A nanobody modelled against a DUF4174 domain-containing protein

The starting design was a 118-residue nanobody that sat with all three CDR loops and part of its framework against a DUF4174 domain-containing protein from Alphaproteobacteria. Every structure and binding outcome described here was computed, and none was measured.

Target: MPDDPLGRYRWQSRILLLFAPNPDDPAIRQQLDLLRAESAGARERDLLVVLVVADSARTLDGGRIGARDALRARFAAPADRFRVVLVGKDGGAKLSSDQPIAAGRLFRTIDRMPMRRREMGGAQGE

Starting design: QVQLQESGGGLVQPGGSLRLSCAASGSTSSIIIMGWYRQVPGKERELVATINNDGDTGFADSARGRFTISRGNAKNTVYLQMNNLKPEDTAVYYCWSSYFDSDYAGTWGQGTQVTVSS

Co-folded model of the target and the binder:
């Protein structure tokens, strides 16, 4: 498998990568507000947010991931504007947008993934 | 659900150029990213270049400035134009695609050999 700056999250977390030119980009705040409104659903899906700004990548709790340029190259993210990418537990890009993505769309995309279906099978609802 | 077929590999002298093509078929509307990795025997595959559906590109440092990646008019075809080739560019080049209905990180083509030698 190729080197992956997100490798320690493989099979553990789904990742929402927020790329922006600087940390004050208003699209970052907009995306975070959408997720905060649905925080229980994000936690249930093991969704981790990673900010890729300036010359670093880090989680919201401040954990450094590094390798901003490698992440940008891997996901074909522009250097000069906002881009959000949803990455599955398998390490693959599942959604990409130059606008913040509603939590419902993120969750619907995650819920179609085979690993998520297995996770939900143990918690039969409905 | 997405199948990838590479073409365009071959033998070229140092300083030469080569153009690789990758044609995607199957559930191509689900493709998020296409790109190229390469592998030298005994080493892991390494990123070369990527392109998204909006035409934004990414490059490994070793490729920046010498290689370009583009999407063809025929849709679902991606080209890697490699210029000023060096012996260290010798590798098997794999097309790769990430798509939203994949059960895995993405899918790989079978690879095409590029050899840069006098």
């Amino acid at each position: 498998m190729p080197d992956d700056p997100l490798g320690r999250y493989r099979w553990q977390s789904r990742i929402l990568l927020l790329f922006a030119p600087n940390p004050d980009d208003p699209a970052i705040r907009q995306q975070l507000d959408l997720l905060r409104a649905e925080s229980a659903g994000a936690r249930e899906r093991d969704l981790l947010v990673v900010l890729v700004v300036a010359d670093s990548a880090r989680t919201l709790d401040g954990g450094r991931i590094g390798a901003r340029d490698a992440l940008r190259a891997r996901f074909a993210a522009p250097a000069d504007r906002f881009r959000v990418v949803l990455v599955g537990k398998d390490g693959g890009a599942k959604l990409s947008s130059d606008q913040p993505i509603a939590a419902g769309r993120l969750f619907r995309t995650i819920d179609r993934m085979p690993m998520r279906r297995r996770e939900m099978g143990g918690a039969q609802g409905e | 659900q997405v199948q990838l077929q590479e073409s365009g590999g071959g033998l070229v002298q140092p300083g030469g150029s080569l153009r690789l093509s990758c044609a995607a078929s199957g559930s191509t509307s689900s493709i998020i990213i296409m790109g190229w990795y390469r592998q030298v025997p005994g080493k892991e595959r390494e990123l070369v270049a990527t392109i998204n559906n909006d035409g934004d590109t990414g490059f490994a440092d070793s490729a920046r400035g010498r290689f370009t990646i583009s999407r063809g008019n025929a849709k679902n075809t991606v080209y890697l134009q490699m210029n000023n080739l060096k012996p260290e560019d010798t590798a098997v080049y794999y097309c790769w695609s990430s798509y939203f209905d994949s059960d895995y990180a993405g899918t790989w083509g079978q690879g095409t050999q590029v050899t840069v030698s006098s």

Numbering is sequential along each chain and follows no antibody scheme. The binder's CDR1 rested on target Phe75, Ala93 and Lys94, its CDR2 ran from Ala73 to Arg83, and its CDR3 reached Asp90, Ala93, Lys94 and Pro114. Swaps always refer to the binder, and "the parent" is the best design up to that point.

(1) In p.Thr50Phe + p.Gly58Ser + p.Tyr99Arg + p.Phe100Met, the original Thr50 had hydrogen-bonded to the target's Ala73 backbone and rested on Arg74. Binder Phe100 had lain against target Lys94, while Gly58 and Tyr99 only grazed the surface. According to the prediction, the mutant bound far worse than the parent. No reliable pose emerged, and no single swap could be blamed.

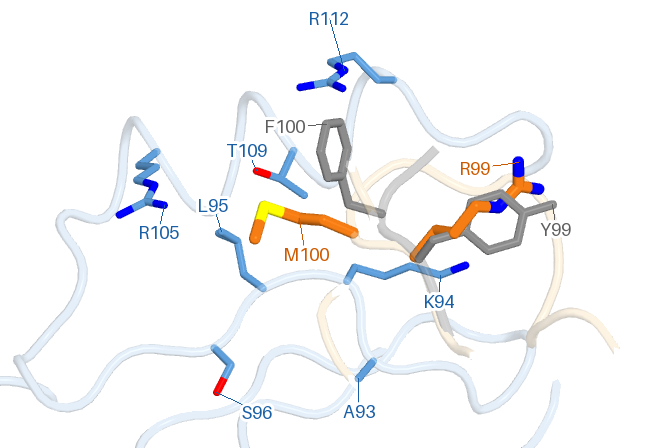
Swaps p.Phe100Met and p.Tyr99Arg, laid onto the parent's pose near target Ala93, Lys94 and Thr109, with old side chains gray, new ones orange and target residues blue. Here and below, any dashes link polar atoms that lie close in one sampled model; the text counts only contacts that most of the models share.

(2) The swap p.Asn52Ile replaced a CDR2 residue that touched target Ala76 and hydrogen-bonded to its backbone. The predicted change in binding was a decrease. Isoleucine kept the packing but had no polar group for the hydrogen bond, a likely cost that a new bond from binder Asp103 to the target's Met115 backbone did not offset.

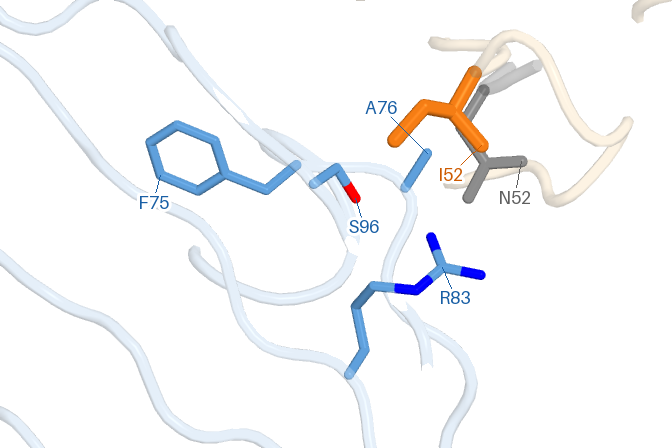
Swap p.Asn52Ile with target Phe75, Ala76 and Arg83.

(3) The mutant p.Ile32Tyr + p.Ile33Val + p.Ser102Gly + p.Ala105Gly altered CDR1 and CDR3. Ile32 had contacted target Ala93 and Lys94, Ile33 had contacted Phe75 and Ala93, Ser102 had made a backbone hydrogen bond to Lys94, and Ala105 had brushed the stretch from Asp90 to Ala93. Binding was expected to be weaker than the parent's. Tyr32 lay on target Ala93 and Ser96, but the shorter Val33 hardly reached the surface. Binder residues 102 and 104 lost their backbone bonds to target Lys94, and Asp103 left Pro114. Both loops seemed to have loosened, though the swaps' effects could not be separated.

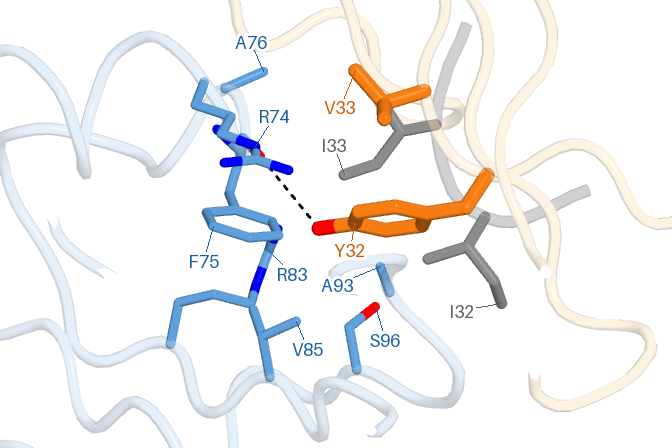
Swaps p.Ile32Tyr and p.Ile33Val with target Phe75, Ala93 and Ser96.

(4) The swap p.Ile33Ser changed the CDR1 side chain lying on target Phe75 and Ala93. In the model, this binder greatly underperformed the parent and found no dependable pose. A small polar serine probably could not cover that nonpolar patch.

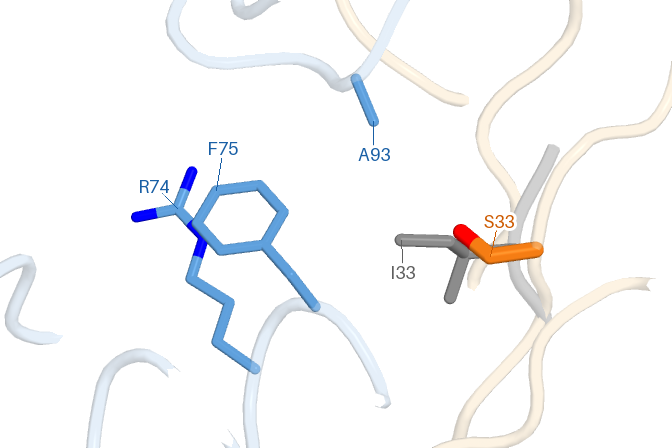
Swap p.Ile33Ser, laid onto the parent's pose beside target Arg74, Phe75 and Ala93.

(5) The swap p.Asp56Met replaced a CDR2 aspartate that touched target Pro78 and formed salt bridges with Arg81 and Arg83. The complex was predicted to be much less stable. Methionine kept only the Pro78 contact, so the charge pairing was presumably lost with nothing to compensate.

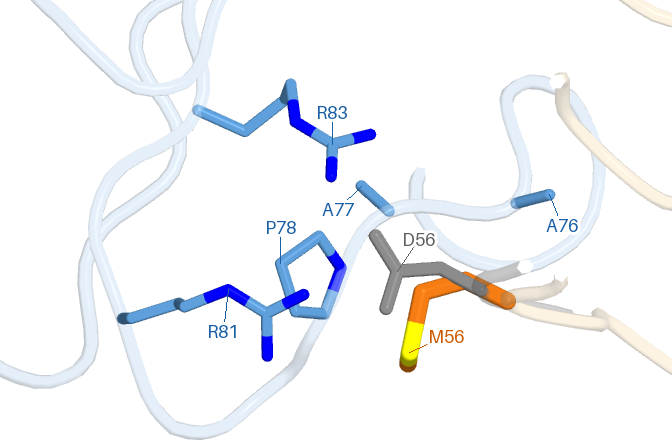
Swap p.Asp56Met with target Pro78, Arg81 and Arg83.

(6) The swap p.Ser102Thr added a methyl group to a CDR3 residue whose backbone bonded to target Lys94. Introducing it gave far looser predicted binding. Thr102 lost that bond and merely skimmed target Met113 and Pro114. Its branched side chain may have disfavored the loop shape needed to reach Lys94.

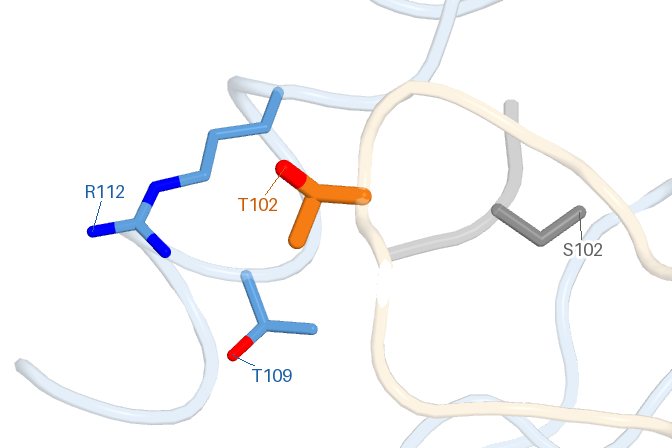
Swap p.Ser102Thr near target Thr109 and Arg112, with the parent laid onto the mutant's pose.

(7) The swap p.Asp103Glu lengthened a CDR3 side chain resting on target Pro114. According to the prediction, the mutant bound better, and it became the parent. Glu103 stayed on Pro114 and added a salt bridge to target Arg118, which the extra methylene probably brought within reach.

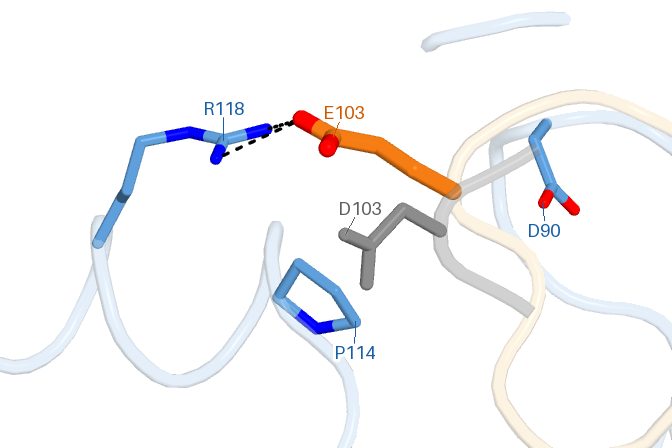
Swap p.Asp103Glu with target Pro114 and Arg118.

(8) In p.Thr50Phe + p.Asp56Gly + p.Tyr99Trp + p.Ala105Ser, Thr50 had engaged target Ala73 and Arg74, and Asp56 had engaged Pro78, Arg81 and Arg83. Tyr99 had made only slight contact, whereas Ala105 in this parent touched target Gly91 and shared a backbone bond with Asp90. The computed change in binding was a large decrease, with no credible pose. Removing the polar groups at binder positions 50 and 56 together was a plausible but unproven cause.

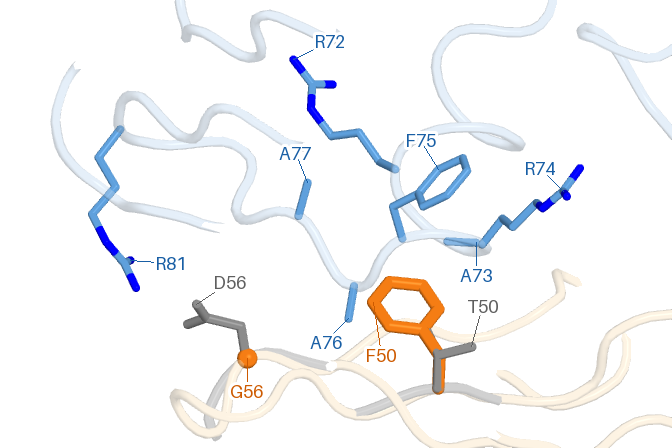
Swaps p.Thr50Phe and p.Asp56Gly, laid onto the parent's pose near target Ala73, Arg74 and Arg81.

(9) The mutant p.Asp56Ile + p.Ser98Asn + p.Ser102Leu + p.Glu103Trp changed a set of polar contacts. Asp56 had paired with target Arg81 and Arg83, Ser98 had bonded to the Ala93 backbone, Ser102 had bonded to Lys94, and Glu103 had paired with Arg118. Much weaker binding than the parent's was expected. The model could not place the binder with confidence, perhaps because so much hydrogen bonding and charge pairing was disturbed at once.

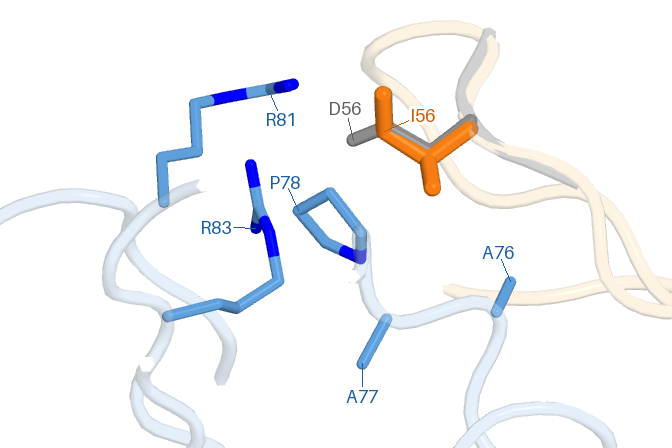
Swap p.Asp56Ile, laid onto the parent's pose near target Pro78, Arg81 and Arg83.

(10) The swap p.Asn52Thr shortened the residue bonded to the target's Ala76 backbone. The resulting binder underperformed the parent in the prediction. Thr52 made only glancing contact, binder Asp54 lost its salt bridge to target Arg83, and Asp56 came off Pro78. Asparagine had probably helped to position these aspartates.

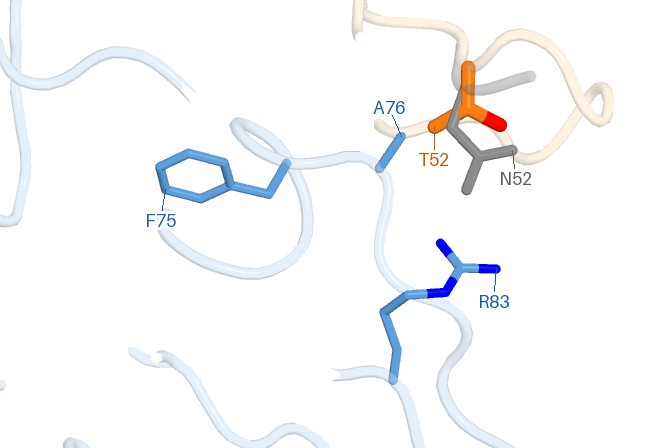
Swap p.Asn52Thr with target Phe75, Ala76 and Arg83.

(11) The swap p.Ser98Asp placed a charge at a CDR3 position hydrogen-bonded to the target's Ala93 backbone. The modelled complex was more stable, and this mutant became the parent. Binder Asp98 kept the bond, settled against target Gly92 and Ala93, and formed a salt bridge with Arg74. Binder Trp96 also came to rest on Arg74, and Thr50 gained a bond to the Ala76 backbone. Adding a charge partner while preserving the old bond likely explained the gain.

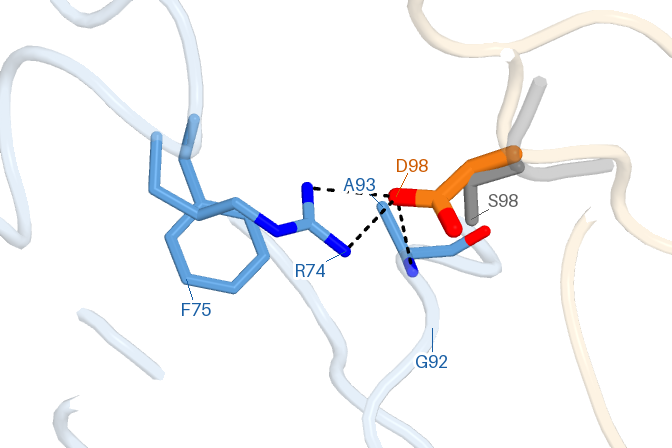
Swap p.Ser98Asp with target Arg74, Gly92 and Ala93.

(12) In p.Asn52Thr + p.Asp54Glu + p.Asp56Leu + p.Ala105Gly, Asn52 had bonded to target Ala76, and Asp54 had paired with Arg83 while lying near the like-charged target Asp98. Asp56 had engaged target Pro78, Arg81 and Arg83, and Ala105 now only brushed Asp90. Introducing these swaps gave tighter predicted binding, and all were carried forward. Glu54 kept the Arg83 salt bridge without the nearby repulsion, Leu56 lay against Arg83, and Thr52 again made little contact. The Gly105 backbone bonded to target Asp90, while binder Phe100 gained a backbone bond to Lys94 and packing on Thr109 and Met113. Thr50 lost its bond to target Ala76. No swap could be credited individually, but the costs seen earlier at binder positions 52 and 56 were apparently avoided or outweighed in this setting.

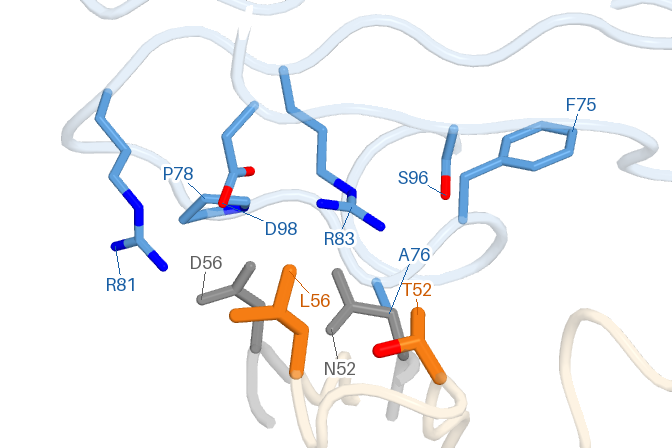
Swaps p.Asp56Leu and p.Asn52Thr with target Ala76, Pro78, Arg81 and Arg83.

(13) The mutant p.Thr50Ile + p.Glu54Arg + p.Leu56Met + p.Phe59Met altered CDR2. Thr50 had engaged target Ala73 and Arg74, Glu54 and Leu56 had both met Arg83, and Phe59 had grazed Ala73. According to the prediction, it bound far worse than the parent, and its pose was unresolved. An arginine facing target Arg83 would be repelled, and isoleucine lacks threonine's hydroxyl, but neither effect was isolated.

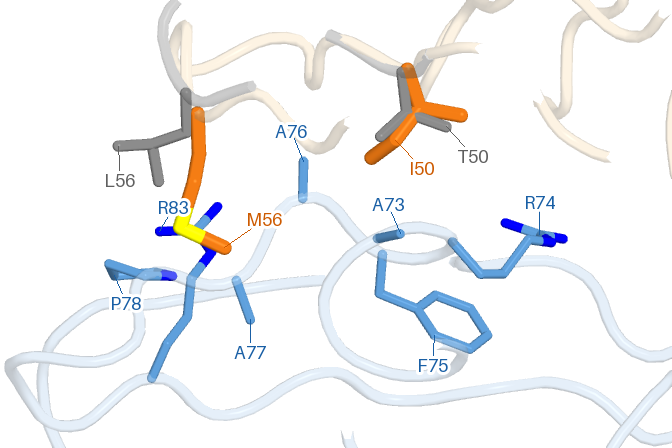
Swaps p.Leu56Met and p.Thr50Ile, laid onto the parent's pose near target Ala73, Arg74 and Arg83.

(14) The swap p.Gly58Trp put a large ring where CDR2 passed lightly over target Arg72, Ala73 and Ala76. The predicted change in binding was a steep decrease. Trp58 packed against the alanines, but binder Leu47 and Thr50 came off target Arg74, and Tyr104 left Trp11. Despite some new contacts elsewhere, the bulk appeared to have levered the binder out of position.

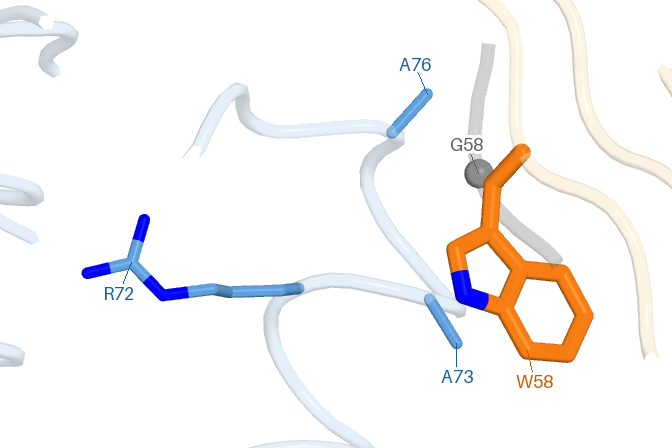
Swap p.Gly58Trp with target Arg72, Ala73 and Ala76.

(15) The swap p.Gly58Arg placed a long, positive side chain over the same target residues. Binding was expected to be far weaker than the parent's, and no trustworthy pose was found. Crowding again seemed likely, possibly compounded by the nearby target arginines.

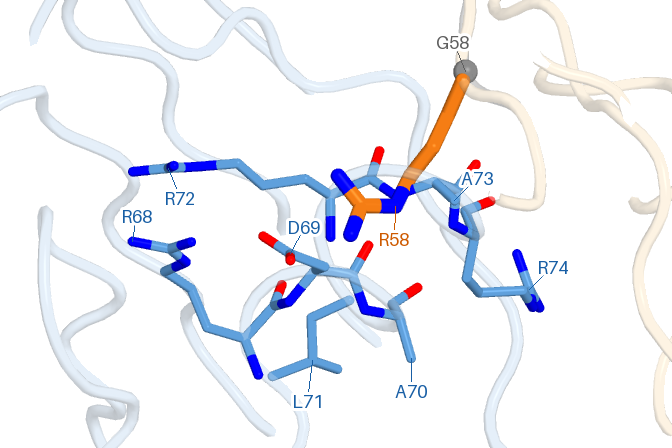
Swap p.Gly58Arg, laid onto the parent's pose near target Arg72, Ala73 and Arg74.

(16) The swap p.Asp101Glu lengthened a CDR3 residue that only grazed target Pro114. In the model, this binder performed much like the parent, which was retained. Glu101 remained peripheral, and the loss of a hydrogen bond from binder Ser102 to target Lys94 had no evident cost.

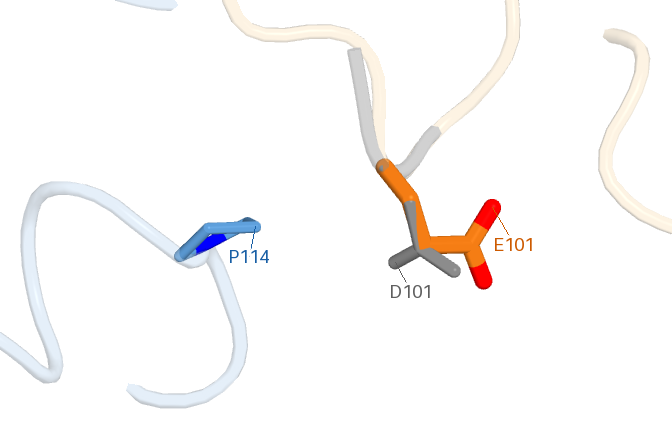
Swap p.Asp101Glu with target Pro114.

The best design was mutant 12, carrying p.Asn52Thr + p.Asp54Glu + p.Asp56Leu + p.Ser98Asp + p.Asp103Glu + p.Ala105Gly. It was predicted to bind far better than the starting design, with a confidently modelled interface.

Final design: QVQLQESGGGLVQPGGSLRLSCAASGSTSSIIIMGWYRQVPGKERELVATITNEGLTGFADSARGRFTISRGNAKNTVYLQMNNLKPEDTAVYYCWSDYFDSEYGGTWGQGTQVTVSS

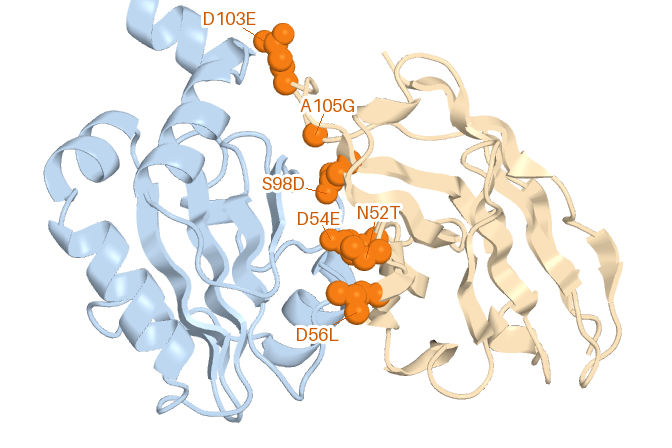
The final complex, with the target pale blue, the binder pale orange and side chains that differ from the start shown as orange spheres.

The predictions favored acidic binder residues within reach of the target's arginines: Asp98 for Arg74, Glu103 for Arg118 and Glu54 for Arg83. They also favored nonpolar cover, with binder Ile33 on target Phe75 and Ala93, and retained Ile32 and Phe100 against Lys94. Binder Thr50 supplied a hydrogen bond to the target's Ala73 backbone, while small residues at 102 and 105 accompanied CDR3 backbone bonds to Lys94 and Asp90. Binder positions 52 and 56 were best left as asparagine and aspartate unless changed together with 54 and 105. The predictions disfavored bulk at binder position 58, a small polar residue at 33 and branching at 102, and less certainly a nonpolar residue at 50 or a positive charge facing target Arg83.